# Shaping a minibinder against a bacterial GNAT acetyltransferase

The binder, a helical protein of 73 residues, covered a surface of β-strands and connecting loops on a bacterial GNAT-family acetyltransferase, where acidic side chains lay among hydrophobic patches. All structures and binding outcomes here came from computation, and none was measured experimentally.

Target sequence: MKIEFRQAKKQDIDRCIEVRGLTSDNQFTKNDLAAIGVTAVSWSPLIENSEIVGSVALDKNIIVGFCFGESVTGEILVLAVLSGYERFGIGKELLSSASKQLFTMGHKELYLAASATPVVRSYGFYRRVGWQPTNTYNDDGDEILTLNKYAT

Starting binder: MRIERLVEEFEKKLKKVKDYAEMRRAFKDFADDYEEAVDDDDDEGEARKILLRVRRRAREKLKEVLGFEYLFR

Structure prediction before any mutation:
Amino acid sequence: MKIEFRQAKKQDIDRCIEVRGLTSDNQFTKNDLAAIGVTAVSWSPLIENSEIVGSVALDKNIIVGFCFGESVTGEILVLAVLSGYERFGIGKELLSSASKQLFTMGHKELYLAASATPVVRSYGFYRRVGWQPTNTYNDDGDEILTLNKYAT
Amino acid sequence: MRIERLVEEFEKKLKKVKDYAEMRRAFKDFADDYEEAVDDDDDEGEARKILLRVRRRAREKLKEVLGFEYLFR
Repeated sequence: MKIEFRQAKKQDIDRCIEVRGLTSDNQFTKNDLAAIGVTAVSWSPLIENSEIVGSVALDKNIIVGFCFGESVTGEILVLAVLSGYERFGIGKELLSSASKQLFTMGHKELYLAASATPVVRSYGFYRRVGWQPTNTYNDDGDEILTLNKYAT
Repeated sequence: MRIERLVEEFEKKLKKVKDYAEMRRAFKDFADDYEEAVDDDDDEGEARKILLRVRRRAREKLKEVLGFEYLFR
């Protein structure tokens, strides 16, 4: 299996929305995303202007995973890998690439919200790739994790 | 406190923010001044809690000026 990675483009958004609805955990359908204002129409200008930045993973030119970050706050908004492509290091590479884009924009510390439940796969994943707890939580009960530019 | 004054200044700028570019400038100005202020502050734990609150505030404003409810995660 040869997975290629590149910067996300506005043309990728429709497929990313599809992939988000096909993940093993925490699925959001196209309709779920549209109900909260996430569509190709709303996100295309954000990607084009680098207000949202990110990475995509491709298997034979088909997007199988993606990661997006928000350029103002330095927050990772979403990391999704298609069912069947887990456990190949794709999530780690996607997150690393999106994080580097945000660091290059001048952020010294990045943030993300993730499940605070230790048995959920993502709990251990973010910790293994260097994200640290802040001991703060959002209104949904997710924990806020952070990554420092110099903590590689 | 220096950081509390930075928050007050940030909130004043938020009242005038009309688009993403203005929000980006307002938050960057805060973040730069915060970095200088936190180097002189004795209570980094309290300063971090304030930073996280400001970040939440910025995200709420971005949702407001972009015209949609929520960025997914």

The binder's second helix lay against target Glu51 and the Ser71–Thr73 loop, its third helix crossed target Glu109, Tyr111 and Thr136, and its C-terminal tail reached toward target Leu46 and Asp142. Each variant was compared with its parent, the best design up to that point.

## The two helices and the tail

The first variant changed binder Tyr20 to Met, Met23 to Pro and Arg24 to Glu. Tyr20 had hydrogen-bonded to target Glu51, Glu70 and Ser71, Met23 had grazed Val72, and Arg24 had bonded to Ser71. The variant was predicted to perform far worse than the parent. No reliable pose emerged. Proline may have distorted the helix, and an acid seemed ill suited to this acidic neighbourhood.

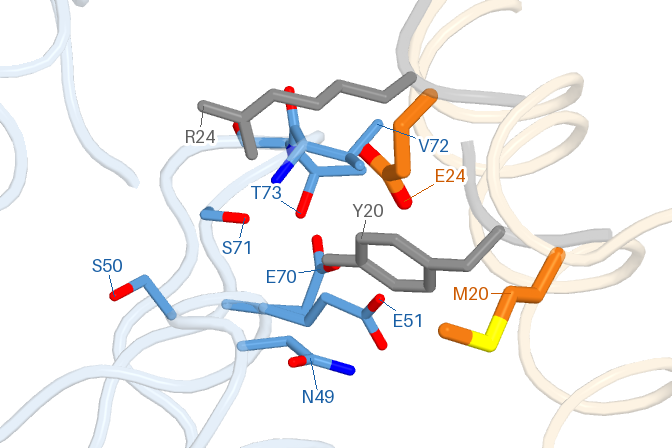
Tyr20 to Met and Arg24 to Glu, overlaid on the parent's pose near target Glu51 and Ser71, with old side chains gray, new ones orange and target residues blue. Only one of the repeated predictions is pictured each time, with dashes for its possible hydrogen bonds; the text follows the consensus of the predictions, so the two can differ.

Next came Glu35 to Leu and Leu71 to Val. Glu35 had rested against target Lys108, while Leu71 had brushed target Trp43 and Leu77. With these mutations, predicted binding weakened. The binder could not be placed with confidence, leaving the cause uncertain, although leucine could not complement the lysine's charge.

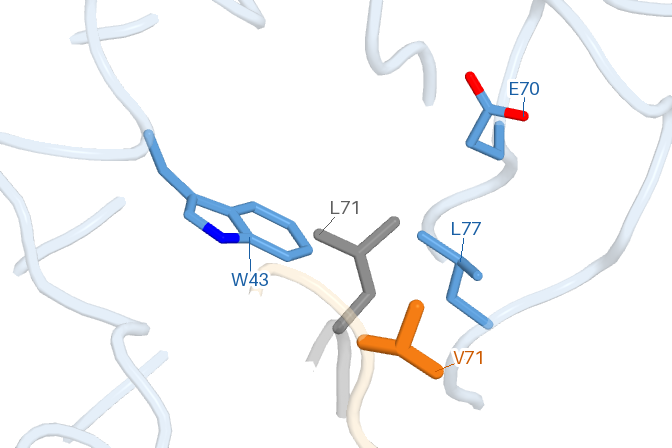
Leu71 to Val beside target Trp43, Glu70 and Leu77.

Phe27 to Tyr was paired with Leu52 to Thr. Phe27 had packed on target Val72 and Thr73, and Leu52 on target Tyr111 and Thr136. This variant was predicted to bind far better and became the parent. Tyr27 kept the same partners, while Thr52 hydrogen-bonded to target Thr136. Binder Arg55 also gained a salt bridge to target Glu109. A small hydroxyl-bearing residue plausibly suited the threonine opposite, but neither mutation was tested alone.

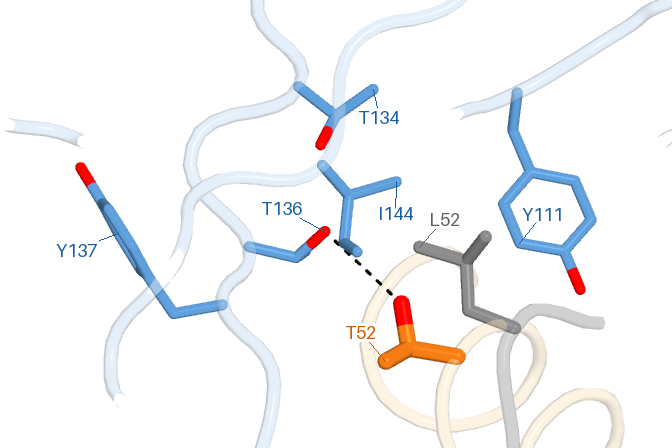
Leu52 to Thr near target Tyr111, Thr136 and Ile144.

The following variant took Arg24 to Phe, Arg55 to Gln and Phe72 to Tyr. The arginines had engaged target Ser71 and Glu109, respectively, and Phe72 had occupied a largely hydrophobic pocket including target Leu33, Val38, Trp43 and Val78. The prediction was far worse than for the parent, with no dependable pose. Losing the arginines' polar contacts or pushing a hydroxyl into the pocket could each have contributed.

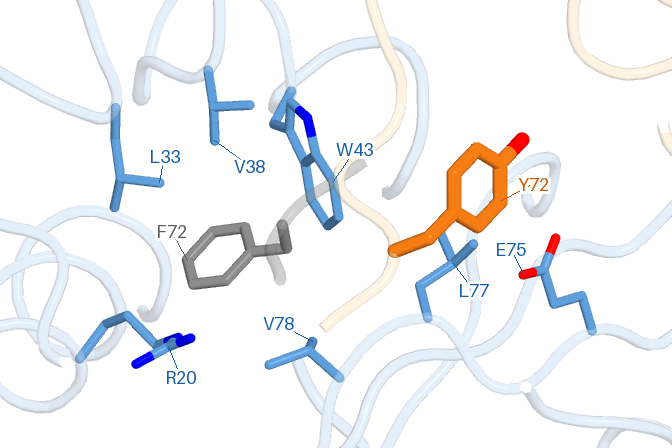
Phe72 to Tyr, overlaid on the parent's pose among target Leu33, Val38, Trp43 and Val78.

## The Glu51 and Ser71 loops and the tail's partners

Binder Tyr20 to Glu came with Tyr27 to Trp and Phe68 to Tyr. Tyr20 had packed on target Leu46, Glu51 and Val72, Tyr27 on Val72 and Thr73, and Phe68 on Gly37, Ser42 and Leu46. The variant performed far worse in the prediction. Glu20 sat close to target Glu51, suggesting charge repulsion. Trp27 found no new partners, and Tyr68 retained only Leu46.

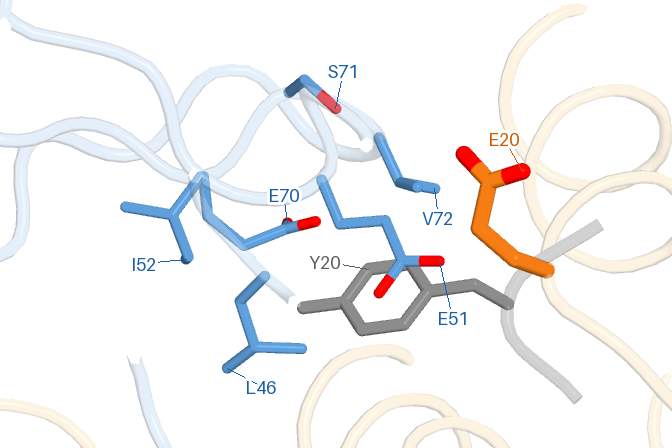
Tyr20 to Glu near target Leu46, Glu51 and Val72.

Arg24 to Phe was then combined with Glu35 to Val and Tyr70 to His. Arg24 had bonded to target Ser71, Glu35 had formed a salt bridge with Lys108, and Tyr70 had packed on Glu70 and Leu77 while making a backbone hydrogen bond to Trp43. These mutations greatly weakened predicted binding. Phe24 packed without hydrogen bonding, Val35 had no lasting contact, and His70 only skimmed its neighbours, so the cost was probably shared.

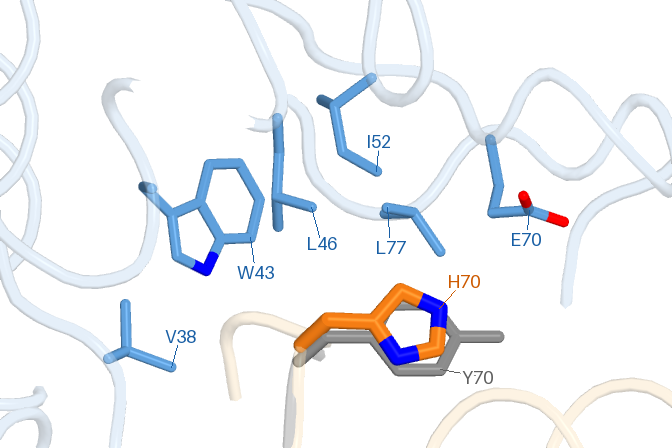
Tyr70 to His beside target Trp43, Glu70 and Leu77.

Another variant changed Tyr20 to Val, Arg56 to Glu and Arg73 to Val. Tyr20 had lain across target Leu46, Glu51 and Val72, whereas Arg56 had only grazed Asp139, and Arg73 had loosely touched Phe28, Asp142 and nearby residues. It was predicted to bind better, and all three mutations were carried forward. Val73 packed on target Phe28 and Ile36, with a backbone hydrogen bond to target Arg20. That firmer hydrophobic seat may have outweighed Val20 keeping only Glu51, and Glu56 approaching the like-charged Asp139 as it packed on Asn138.

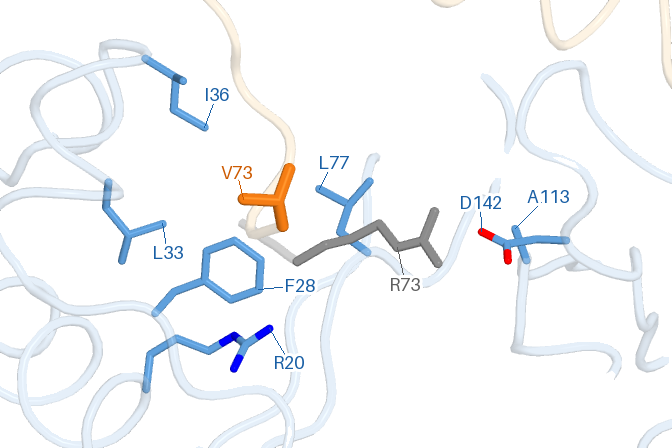
Arg73 to Val near target Arg20, Phe28 and Ile36.

In the tail, Phe68 to Ile accompanied Glu69 to Val. Phe68 had packed on target Ser42 and Leu46, and Glu69 had made a backbone-to-backbone hydrogen bond with Ile36. Relative to the parent, the computed result was far worse. Ile68 kept only Leu46, while Val69 contacted target Gly37 and Trp43 instead. Both helices also lost contacts, suggesting that the tail had unsettled the wider interface.

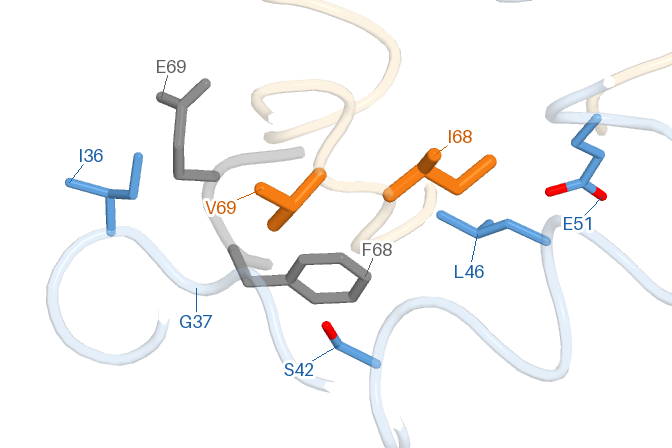
Phe68 to Ile and Glu69 to Val near target Ile36, Gly37, Ser42 and Leu46.

Val20 to Leu, Leu66 to Met and Phe72 to Tyr followed. Val20 had touched target Glu51, Leu66 had touched Leu46, and Phe72 had filled the hydrophobic pocket. The variant was predicted to perform worse. Leu20 and Met66 kept their partners, but Tyr72 lost the pocket packing and made just a backbone hydrogen bond to target Arg20. The pocket probably accommodated the hydroxyl poorly.

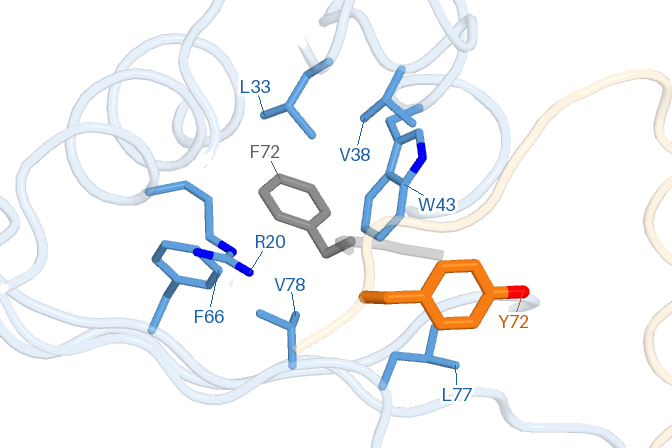
Phe72 to Tyr with target Arg20, Leu33, Trp43 and Phe66.

## The third helix and the target's strands

Binder Arg48 to Ile was joined by Arg59 to Phe and Val73 to Gln. The arginines had formed salt bridges with target Glu109 and Glu75, respectively, and Val73 had packed on Phe28 and Ile36. These changes sharply weakened predicted binding. No credible pose remained, perhaps because hydrophobic groups now faced acids while a polar amide faced a hydrophobic patch.

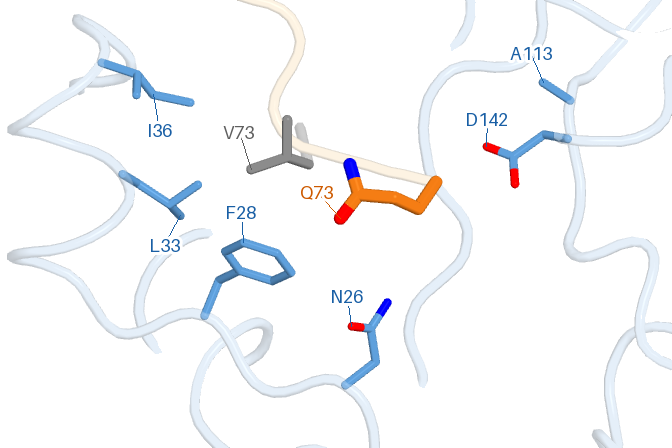
Val73 to Gln, overlaid on the parent's pose near target Phe28 and Ile36.

The next variant took Thr52 back to Leu, Leu62 to Asn and Phe68 to His. Thr52 had bonded to target Thr136, Leu62 had packed on Val72, and Phe68 on Ser42 and Leu46. It was predicted to bind far worse, and its placement was uncertain. Leucine could not supply the hydroxyl bond, and the other mutations put polar groups at hydrophobic contacts, so any might have been responsible.

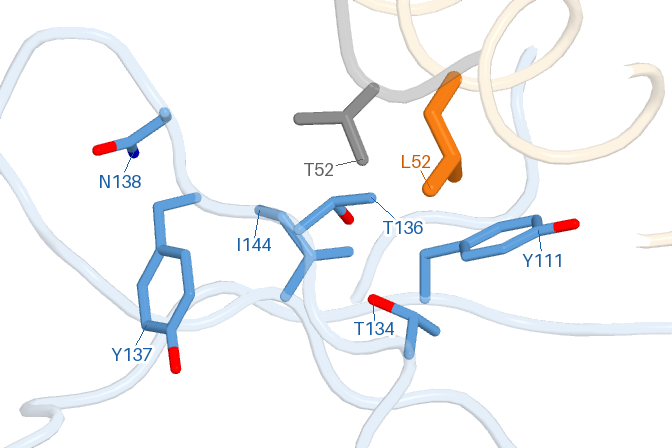
Thr52 to Leu near target Tyr111, Thr136 and Ile144.

Lys49 to Arg and Ala58 to Leu altered residues that had only brushed target Thr136 and Thr73, respectively. The prediction fell far below the parent's. Arg49 remained peripheral. Leu58 packed on target Thr73, but binder Arg24, Thr52 and Leu62 all lost contacts, as though the larger side chain had propped the helices away from the surface.

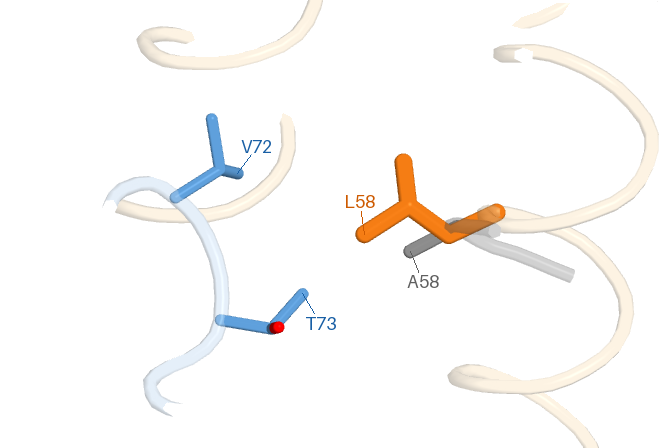
Ala58 to Leu beside target Val72 and Thr73.

## The tail and the Leu77 strand

Phe68 to Ile and Glu69 to Val returned, now with Phe72 to Gly. Phe68 had contacted target Ser42 and Leu46, Glu69 had bonded to Ile36, and Phe72 had sat in the pocket. The variant was predicted to perform better and became the parent.

The pose shifted, and Gly72 formed backbone-to-backbone hydrogen bonds with target Leu77 and Leu79. Ile68 packed on target Leu46, Ile52, Glu70 and Leu77, Val69 on Val38, and binder Tyr70 bonded to the backbone of target Ala113. Because the other two mutations had fared badly on the same parent, glycine made the difference in this combination. Removing the ring probably let the tail lie close along the strand.

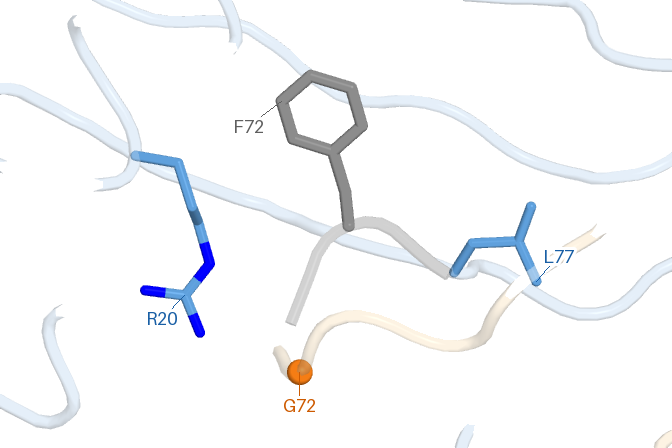
Phe72 to Gly near target Arg20 and Leu77, with the old binder overlaid on the new pose.

## Charged positions around the interface

Val20 to Ile came with Arg48 to Gln and Glu56 to Gln. Val20 had packed on target Glu51, Arg48 had formed a salt bridge with Glu109, and Glu56 had lain against Asn138 and Asp139. Predicted binding stayed about the same, and the parent was retained. Ile20 added target Val72, Gln48 kept Thr134 without the salt bridge, and Gln56 made only faint contact. Relief of repulsion at Asp139 may have offset the losses.

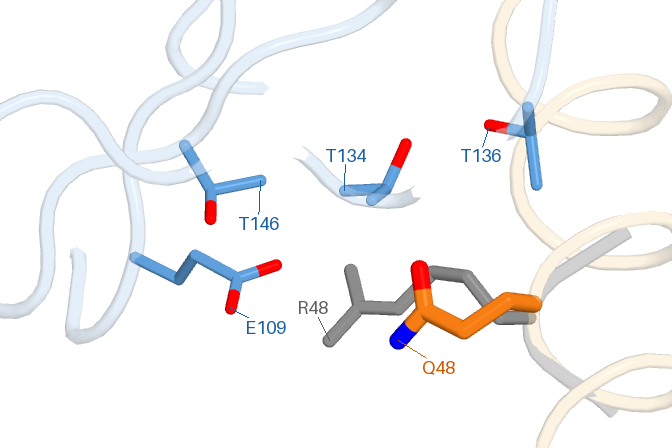
Arg48 to Gln near target Glu109, Thr134 and Thr136.

Arg24 to Lys was combined with Thr52 to Asp and Tyr70 to Arg. Arg24 had bonded to the side chain and backbone of target Ser71, Thr52 had engaged Thr136 and Ile144, and Tyr70 had packed on Leu77 and Ala113. This variant was predicted to bind worse. Lys24 lost the Ser71 bonds, Asp52 kept its hydrogen bond but lost packing, and Arg70 turned to target Glu75. That new salt bridge apparently could not repay what was lost.

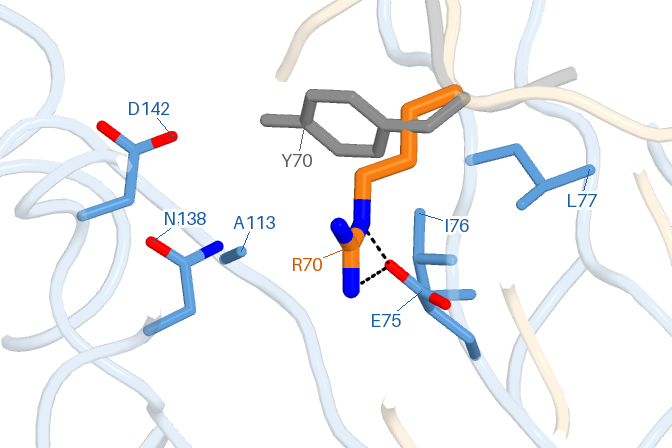
Tyr70 to Arg near target Glu75, Leu77 and Ala113.

Asp19 to Asn and Asp42 to Asn changed binder loop residues with no persistent target contact. The computed outcome was on par with the parent, which was kept. Neither asparagine engaged the target, so these charges probably mattered little.

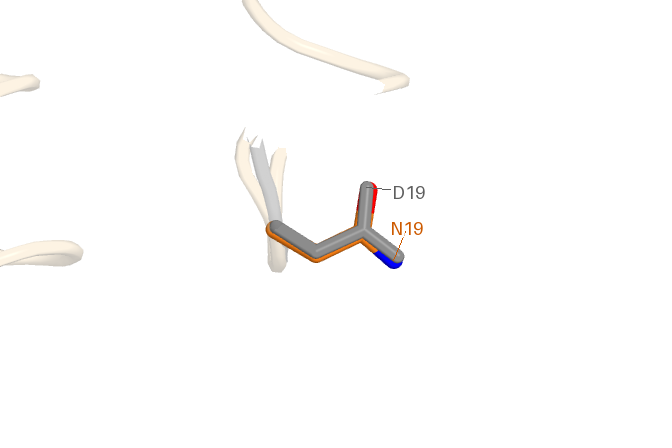
Asp19 to Asn, with no target residue near enough to be drawn.

## What the target surface favored

The best design carried Val20, Tyr27, Thr52, Glu56, Ile68, Val69, Gly72 and Val73. It was predicted to bind far better than the starting binder, with a confidently modelled interface.

Final binder: MRIERLVEEFEKKLKKVKDVAEMRRAYKDFADDYEEAVDDDDDEGEARKILTRVRERAREKLKEVLGIVYLGV

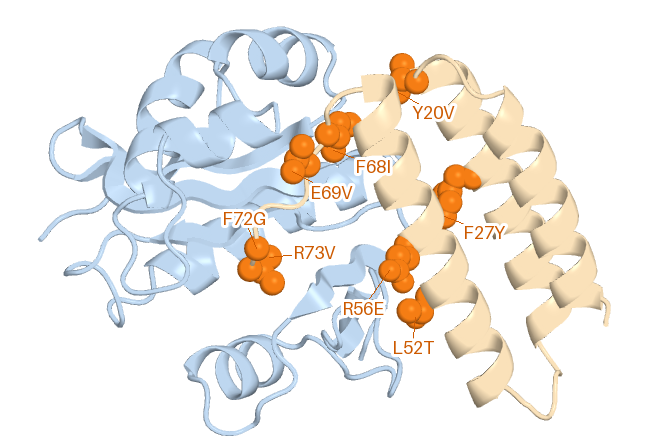
The final complex, with the target pale blue, the binder pale orange and side chains that differ from the start shown as orange spheres.

The predictions favored a hydrophobic tail paired by its backbone with the target's Leu77–Leu79 strand. Binder Gly72 allowed that arrangement, with Ile68, Val69 and Tyr70 packing alongside. Binder Leu71 lay against target Leu33, Val38 and Trp43, and Val73 against Ile76, Leu112 and Tyr126.

On the helices, they favored a small hydroxyl-bearing residue at binder position 52 opposite target Thr136, arginine at 24 for target Ser71, and a hydrophobic residue at 62 for target Val72. Complementary charges linked binder Glu35, Arg55 and Arg59 to target Lys108, Glu109 and Glu75, respectively, while binder positions 19, 42, 48 and 56 tolerated neutral amides.

They disfavored proline within the second helix, an acid at binder position 20, bulk at 58, tyrosine at 72 and polar replacements for the tail's hydrophobic residues. Since mutations came in groups, most of these preferences remain inferences.